# Designing a minibinder against HesB

The target was the Fe-S cluster assembly protein HesB from Nocardioides.

Target sequence: MLTLTENASTIVKQLTHVPEAPETAGLRISGAAEEGFAVTAAGQPEAGDSVVEQDGAVVYLDATAAQQLDAMVLDAGVDDTGAVQFGLTAQA

Starting binder sequence: SRWISKKPSVEEYLRELEEYRKEGNEDPKGTILLALRFLFQQIGGDLDEDFRRKFDRLIEKLSNEKEISDELFSELKEFFEEILERYFQ

The predicted pose of the binder on its target:
């Protein structure tokens, strides 16, 4: 199961706990490693999505991403321009 | 380790915008507001002032309308196309 660093959990909450957002807002990761994963904010899970909830952060994964990220850790940071970036590492 | 911050294509954003109207979406307005704010976060600090003003106006319209009219939805689609072409092409 995908896990989040403390930085990733904080940033996912910052991106999804915004004014007037749906109660079920979360970050959505989709696609496959070969093409690079797409990362978006989603108001609710799509049918067949896996759900990861950690420290108040919610992440939705389509079926392919859920399978490929099962042993990974999501990390995140903010670059010099203020844009959020995400990274993946293997679980220890 | 590797970066997974692939910016969505124009087609992906437009598909998501159209899906807000699907049966089963419990908060279409909230979903669009979320998408707009997330998109702006992806651009970072070099956002054109004209786009910022249009963003603020669209947020205000969305917040004030009980349901999203077809006219407002067309405005949102045009805005998404403009900003994605400017900053993601």
């Amino acid at each position: 199961m995908l896990t989040l660093t403390e930085n990733a959990s904080t940033i996912v909450k910052q991106l999804t706990h915004v004014p007037e957002a749906p109660e079920t807002a979360g970050l959505r990761i989709s696609g496959a490693a070969e093409e690079g994963f797409a990362v978006t904010a989603a108001g609710q899970p799509e049918a067949g999505d896996s759900v990861v909830e950690q420290d108040g952060a919610v992440v939705y994964l389509d079926a392919t991403a859920a399978q490929q990220l099962d042993a990974m850790v999501l990390d995140a940071g903010v670059d010099d321009t203020g844009a959020v970036q995400f990274g993946l590492t293997a679980q220890a | 380790s590797r970066w997974i911050s692939k910016k969505p294509s124009v087609e992906e954003y437009l598909r998501e915008l159209e899906e807000y109207r699907k049966e089963g979406n419990e908060d279409p307005k909230g979903t669009i507001l979320l998408a707009l704010r997330f998109l702006f976060q992806q651009i970072g600090g070099d956002l054109d002032e004209d786009f910022r003003r249009k963003f603020d106006r669209l947020i205000e319209k969305l917040s004030n309308e009980k349901e999203i009219s077809d006219e407002l939805f067309s405005e949102l689609k045009e805005f998404f196309e403009e900003i994605l072409e400017r900053y993601f092409q």

All structures and binding outcomes described here were computed, and none was measured.

## The second helix and the loop leading into it

Thr31Phe with Leu33Ile was predicted to make a looser binder than the starting sequence, which served as the running best. In the binder's second helix, Thr31 had only grazed target Pro22 and Gly43. The phenylalanine reached target Ala42, while Ile33 kept the leucine's contact with target Glu20. The binder's preceding loop, however, lost contacts with target Pro22 and Gln44, suggesting that the ring displaced it.

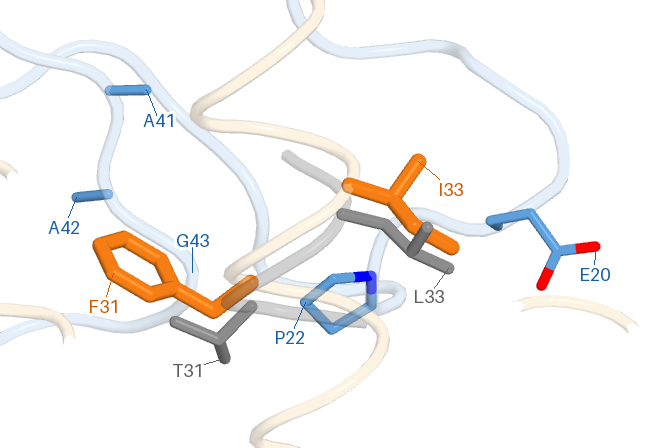
Thr31Phe and Leu33Ile near target Glu20, Pro22 and Ala42, with old side chains in gray, new ones in orange and target residues in blue. Only one of the repeated predictions is pictured each time, with dashes for its possible hydrogen bonds; some don't hold up in repeat predictions, and the text doesn't count them.

After Leu33Asn and Leu34His, the binder showed a loss in computed affinity relative to the running best. Binder Leu34 had nestled among target Thr16, Pro22, Ala25, Ala41 and Ala42. Histidine kept part of that packing and hydrogen-bonded to the target backbone at Leu15 and Ala42, while Asn33 traded its contact with target Glu20 for a bond to the backbone of target Pro19. These bonds probably did not repay the cost of burying polar groups in a largely nonpolar hollow.

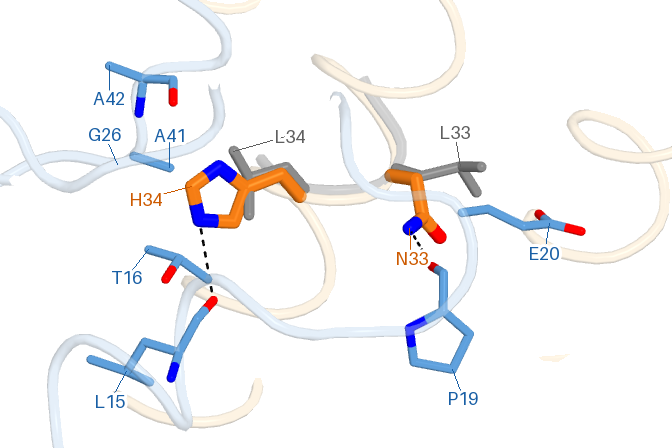
Leu33Asn and Leu34His beside target Leu15, Thr16, Pro19, Glu20 and Ala42.

For the design combining Ser1Arg, Glu26Ser, Phe38Leu and Gly44Ala, the predicted strength of binding shrank sharply. The binder could no longer be placed reliably, leaving only the old contacts to reason from. Its Phe38 had covered target Leu15, Leu27 and the strand from Val39 to Ala41, a patch that leucine might underfill. But binder Ser1 and Glu26 had also engaged the target, at Thr89 and Gln44, so the blame could not be assigned.

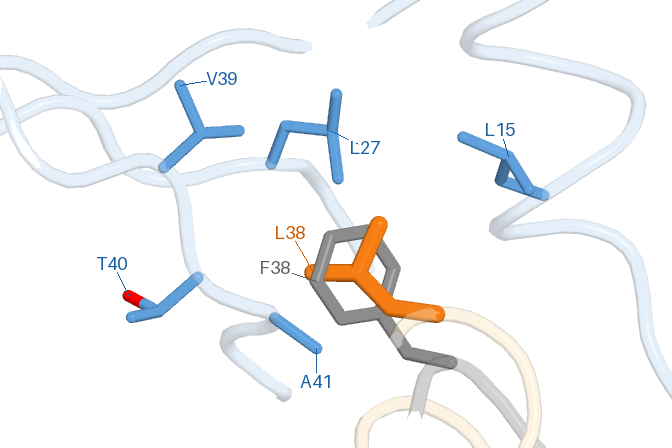
Phe38Leu with target Leu15, Leu27, Val39, Thr40 and Ala41.

With Ser5Val and Gly30Phe in place, the binder was predicted to underperform the running best by a wide margin, and no trustworthy complex emerged. Binder Ser5 had only brushed target Gln85, while Gly30, in the second helix, lay beside the target loop from Glu20 to Pro22. Glycine lets a helix approach closely, so an aromatic ring there may simply have had no room.

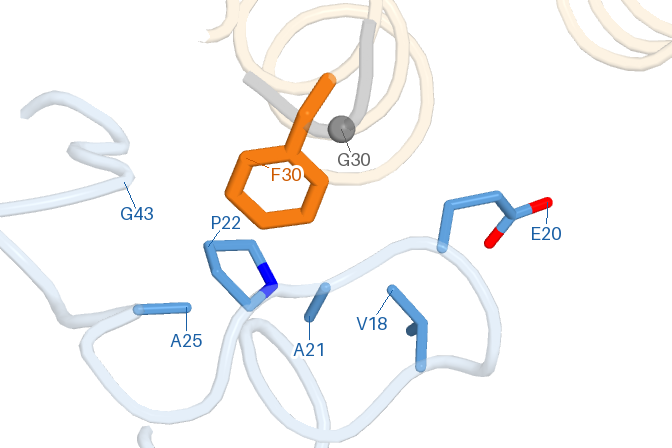
Gly30Phe beside target Glu20, Ala21 and Pro22.

In the Leu34Gly design, modelled recognition of the target was far poorer than in the running best. This swap alone was enough to leave the binder without a convincing placement. It removed the side chain that had filled the hollow between target Thr16, Ala25 and Ala41. Lost hydrophobic burial was the likely cause, perhaps compounded by glycine's tendency to weaken a helix.

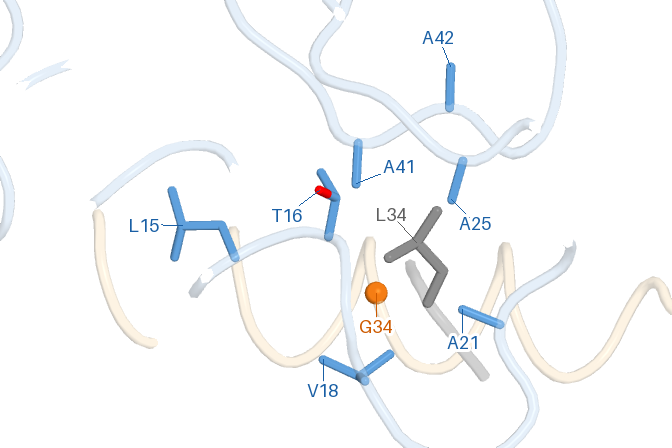
Leu34Gly among target Thr16, Ala25, Ala41 and Ala42.

Against the target, the design with Asn25Ser, Glu26Pro, Asp27Glu and Thr31Tyr was predicted to perform worse than the running best. Binder Glu27 still rested on target Pro22, and Tyr31 reached target Ala42, but the binder's loop lost its backbone hydrogen bonds to target Gln44. An aromatic residue at position 31 had again coincided with a loosened loop, although the loop's own swaps could equally have been responsible.

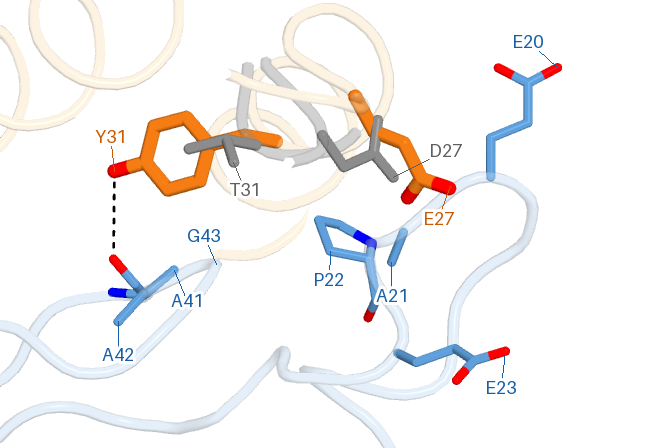
Asp27Glu and Thr31Tyr near target Pro22, Ala42 and Gly43.

Thr31Val with Gln41Ile gave what was expected to be a far looser binder than the running best. Binder Thr31 had sat near target Pro22 and Gly43, and Gln41 had leaned on target Leu15. The new complex was too uncertain to interpret. Both swaps removed polar groups, and the branched isoleucine may have fitted poorly where a flexible glutamine had been. The starting sequence remained the running best.

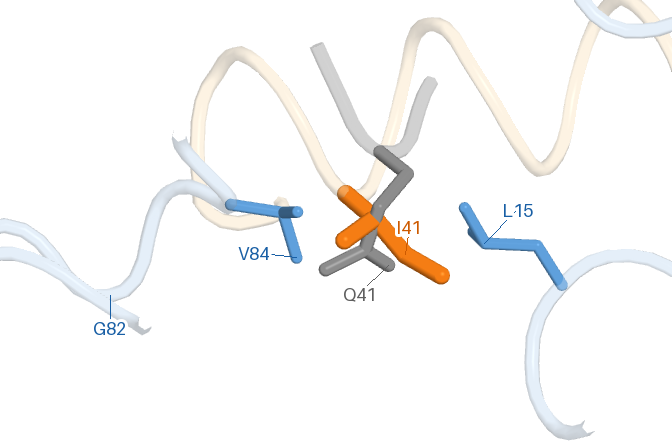
Gln41Ile with target Leu15, Gly82 and Val84.

## The first helix and the edges of the interface

After Arg2Asn and Glu16Gln, the binder showed a large gain in predicted affinity over the running best. Binder Glu16 had made no lasting contact, whereas Gln16 hydrogen-bonded to target Thr40. More of the first helix engaged too, with Pro8 settling on target Gly36 and Ala38 and Ser9 bonding to the backbone of target Val39. Asn2 gave up the arginine's backbone pairing with target Leu88, and the second helix shed some packing. A neutral amide, able to donate as well as accept hydrogen bonds, may have helped seat the first helix, though neither swap was tested alone. Both were carried forward.

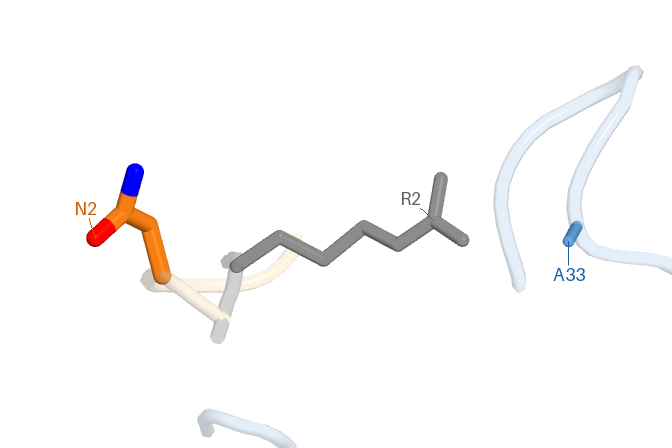
Arg2Asn with target Ala33.

For the Lys6Glu design, the computed strength of binding fell steeply. Binder Lys6 had skimmed target Ala83 to Gln85, while the glutamate lay against target Val39. Binder Ile4 lost its own contact with that valine, and Pro8 came away from target Gly36 and Ala38. The charge reversal seemed to have unseated the start of the first helix, trading nonpolar packing for an ill-suited acidic contact.

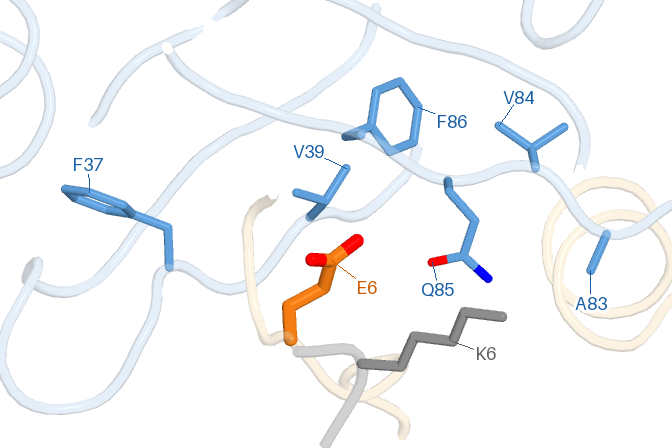
Lys6Glu near target Phe37, Val39, Val84 and Gln85.

With Ser1Asp and Glu26Lys in place, the binder was expected to underperform the running best. Binder Asp1 lost the serine's faint contact with target Thr89, and Lys26 stayed near target Gln44 without the backbone hydrogen bond that Glu26 had made. Since that bond came from the main chain, the lysine may have acted by changing how the loop sat.

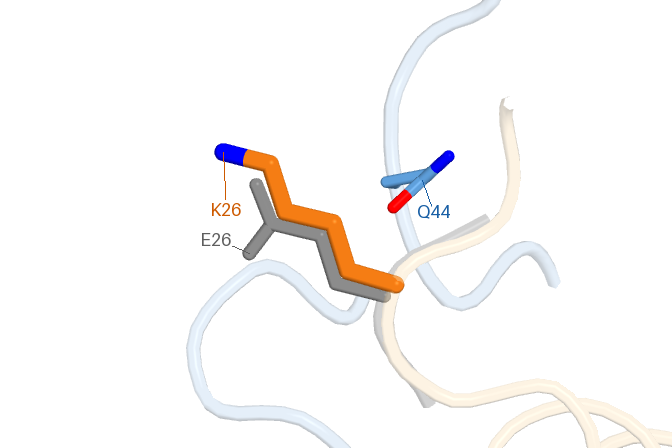
Glu26Lys beside target Gln44.

In the Asp27His design, predicted recognition of the target was poorer than in the running best. Binder Asp27 had rested against target Pro22, but histidine found no stable partner, and the backbone bonds from binder Gly24 and Glu26 to target Gln44 disappeared. Aspartate often stabilizes the turn into a helix, which could explain why a single swap disturbed its neighbours as well.

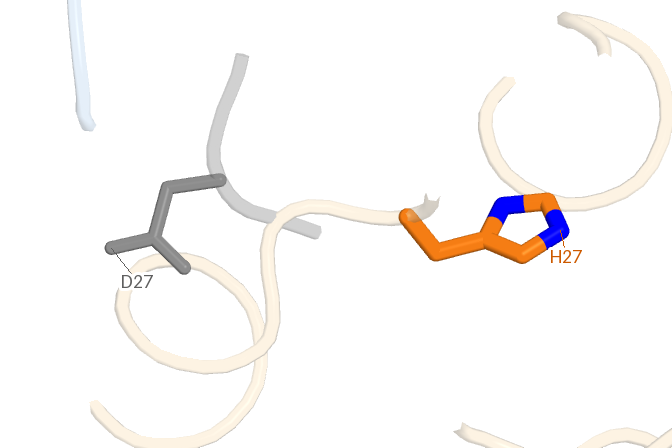
Asp27His, with the old binder laid onto the new pose and no target residue near enough to be drawn.

Against the target, the Ser1Asn and Ser63Gln design performed far worse than the running best in the predictions. Locally, both swaps added contact: Asn1 lay against target Thr89, and Gln63, in the third helix, hydrogen-bonded to target Glu20. Yet binder Ile4 left target Val39, and binder Pro8 left target Gly36 and Ala38. The same losses had accompanied Lys6Glu, suggesting that this packing mattered more than additions at the edges.

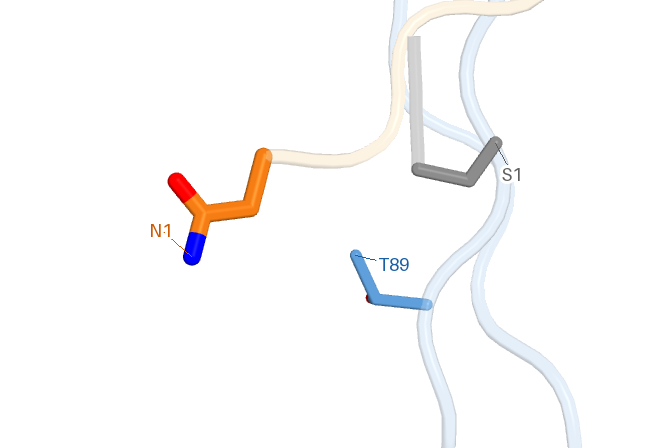
Ser1Asn beside target Thr89, with the old binder laid onto the new pose.

Glu26Val with Gln41Met was predicted to make the binder looser than the running best. Both binder positions kept their backbone hydrogen bonds, to target Gln44 and Val84 respectively, and each new side chain added packing on that same partner. The contacts did not explain the loss.

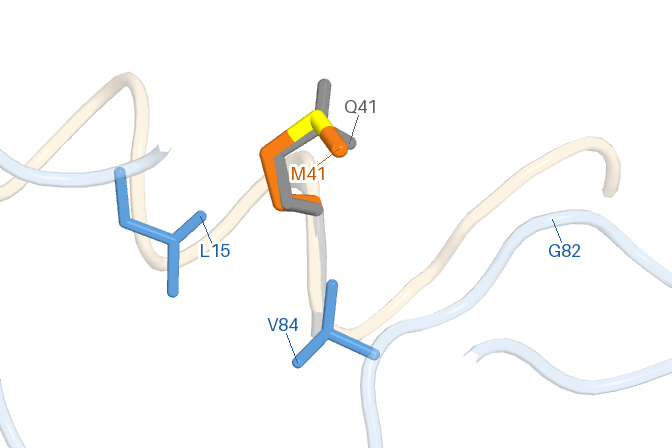
Gln41Met with target Leu15, Gly82 and Val84.

## The N-terminal segment and its neighbours

After Pro8Ala, the binder showed a gain in modelled affinity over the running best. The alanine kept the proline's contact with target Ala38 but not with Gly36. The larger change was at binder Trp3, which moved off target Gln85 to Gly87 and onto target Ala33 and Phe37, pairing backbone to backbone with the latter. Removing a rigid proline from the first helix plausibly freed the N-terminal segment to settle there. Ala8 joined the running best.

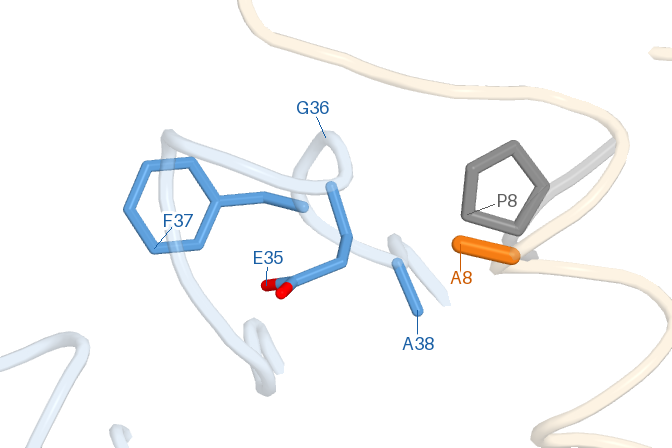
Pro8Ala alongside target Glu35, Gly36, Phe37 and Ala38.

For the Trp3Tyr design, the predicted strength of binding persisted at about the level of the running best. Tyrosine preserved the packing against target Ala33, Phe37, Met72 and Leu88, along with the backbone bond to Phe37, and lost only target Leu69. The smaller ring apparently covered enough of this hydrophobic surface. The running best kept its tryptophan.

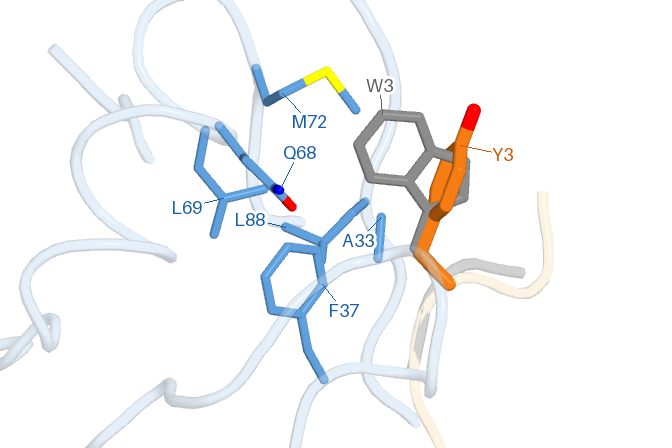
Trp3Tyr among target Ala33, Phe37, Leu69, Met72 and Leu88.

With Trp3Tyr, Ser9Thr, Glu26Pro and Leu72Met in place, the binder was predicted to outbind the running best. Binder Thr9 kept the serine's bond to the backbone of target Val39 and added packing on target Ala38, as its extra methyl group would allow. Binder Glu26 had by then lost steady contact, whereas Pro26 lay against target Gln44, to which binder Thr31 now hydrogen-bonded. Binder residue 72, in the fourth helix, stayed off the interface. Since Trp3Tyr alone had been neutral, Thr9 and Pro26 were the likeliest contributors, though neither was isolated. All four swaps were carried forward.

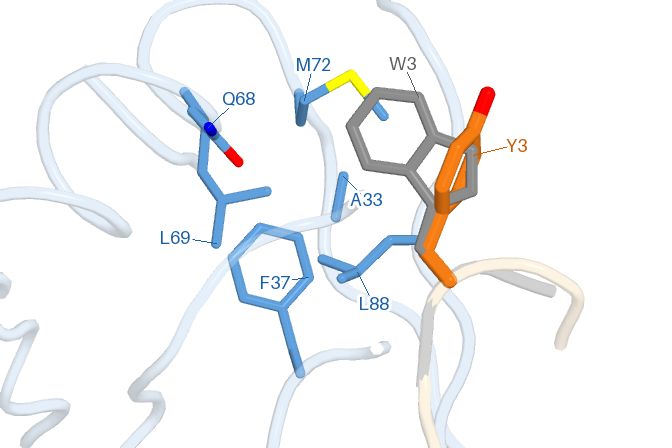
Trp3Tyr in the combined design, with target Ala33, Phe37, Met72 and Leu88.

## The second helix and its surroundings

In the Leu39Gln and Lys77Arg design, computed recognition of the target was poorer than in the running best. Neither original binder residue had held a target contact; Gln39 merely approached target Thr40, and Arg77 stayed clear. Even so, binder Asn25 and Thr31 lost their hydrogen bonds to target Gln44. The effect was presumably indirect, perhaps through disturbed packing within the binder.

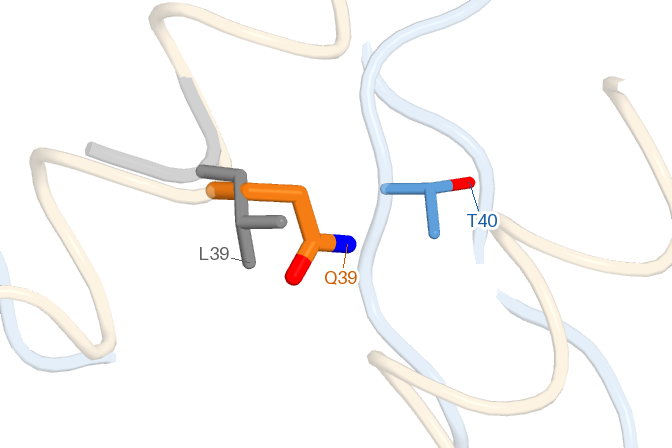
Leu39Gln near target Thr40.

Against the target, the design with Asp27Ile, Arg37Tyr, Phe38Trp and Gln41Phe was predicted to perform far worse than the running best. Binder Trp38 bonded to the backbone of target Leu15 but lost target Thr40, Phe41 added packing on target Leu15, and Tyr37 found no partner. Binder Ile27 let go of target Pro22, while Asn25, Pro26 and Thr31 released target Gln44. The bulkier helix face may have lifted the loop away, or the loop may again have suffered from losing Asp27.

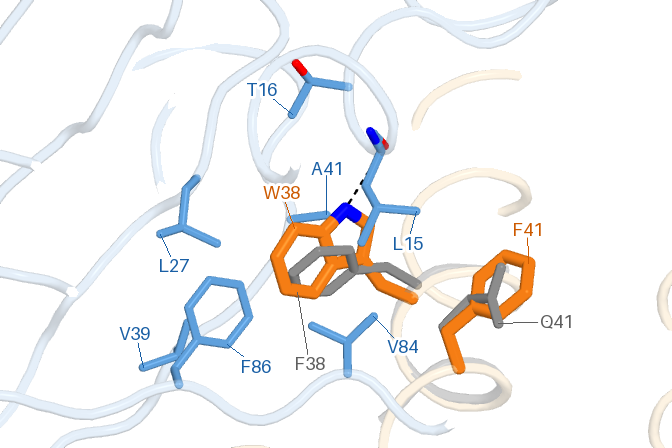
Phe38Trp and Gln41Phe among target Leu15, Leu27, Ala41, Val84 and Phe86.

Together, Lys6Arg, Asp27Gln, Leu34Ala and Arg37Met were expected to make a looser binder than the running best. Binder Ala34 touched target Val18 in place of Ala41, Gln27 lost target Pro22, and Arg6 and Met37 made little or no contact. A salt bridge formed between binder Lys29 and target Glu20, but binder Tyr13 lost its hold on target Thr40 and Ala41, and binder Asn25 its bond to target Gln44. The new ion pair apparently could not compensate.

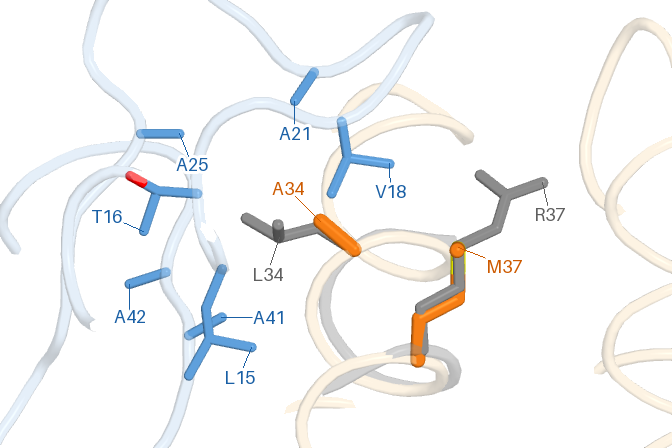
Leu34Ala and Arg37Met near target Leu15, Thr16, Val18 and Ala41.

## The interface as a whole

The best design overall carried Arg2Asn, Trp3Tyr, Pro8Ala, Ser9Thr, Glu16Gln, Glu26Pro and Leu72Met. It was predicted to bind far better than the start, with a confidently modelled interface.

Final binder sequence: SNYISKKATVEEYLRQLEEYRKEGNPDPKGTILLALRFLFQQIGGDLDEDFRRKFDRLIEKLSNEKEISDEMFSELKEFFEEILERYFQ

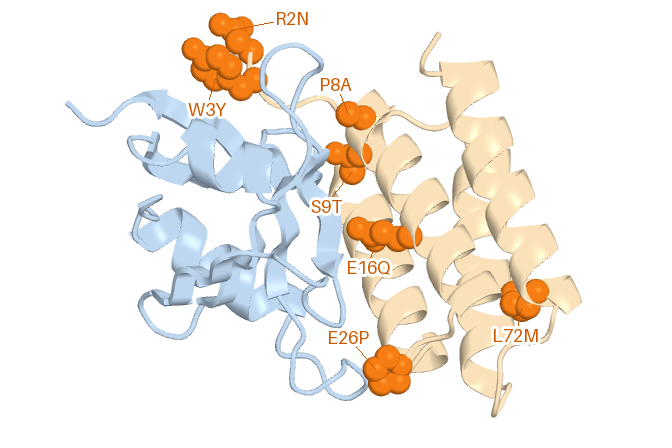
The final complex, with the target in pale blue, the binder in pale orange and side chains that differ from the start as orange spheres.

The predictions favored a binder that followed the target from Phe37 to Gln44, combining nonpolar packing with hydrogen bonds to its backbone. At the binder's N-terminus, that meant tyrosine or tryptophan at position 3 against target Phe37 and Met72, and a hydrophobic Ile4 on target Val39 and Phe86. Along the first helix, alanine was preferred to proline at 8, a hydroxyl side chain at 9 bonded to the backbone of target Val39, and Tyr13 and a neutral Gln16 met target Thr40. Binder Glu12 and Arg15 formed salt bridges with target Arg28 and Glu46 respectively, although each also lay near a like charge and neither was varied.

In the binder's second helix, the predictions favored keeping an aliphatic Leu34 on target Ala41 and an aromatic Phe38 over target Leu15, Leu27 and Phe86. The preceding loop fared best with Asp27 against target Pro22 and with Asn25, Pro26 and nearby Thr31 gathered around target Gln44.

The clearest things to avoid in the binder, each tested alone, were glycine at 34, glutamate at 6 and histidine at 27. Aromatic rings at 30 or 31, replacements for Phe38 and hydrophobic substitutes for Gln41 were also disfavored, though only in combination with other swaps. Added contacts generally brought no predicted benefit when they came at the expense of the first helix's seating or the loop's hold on target Gln44.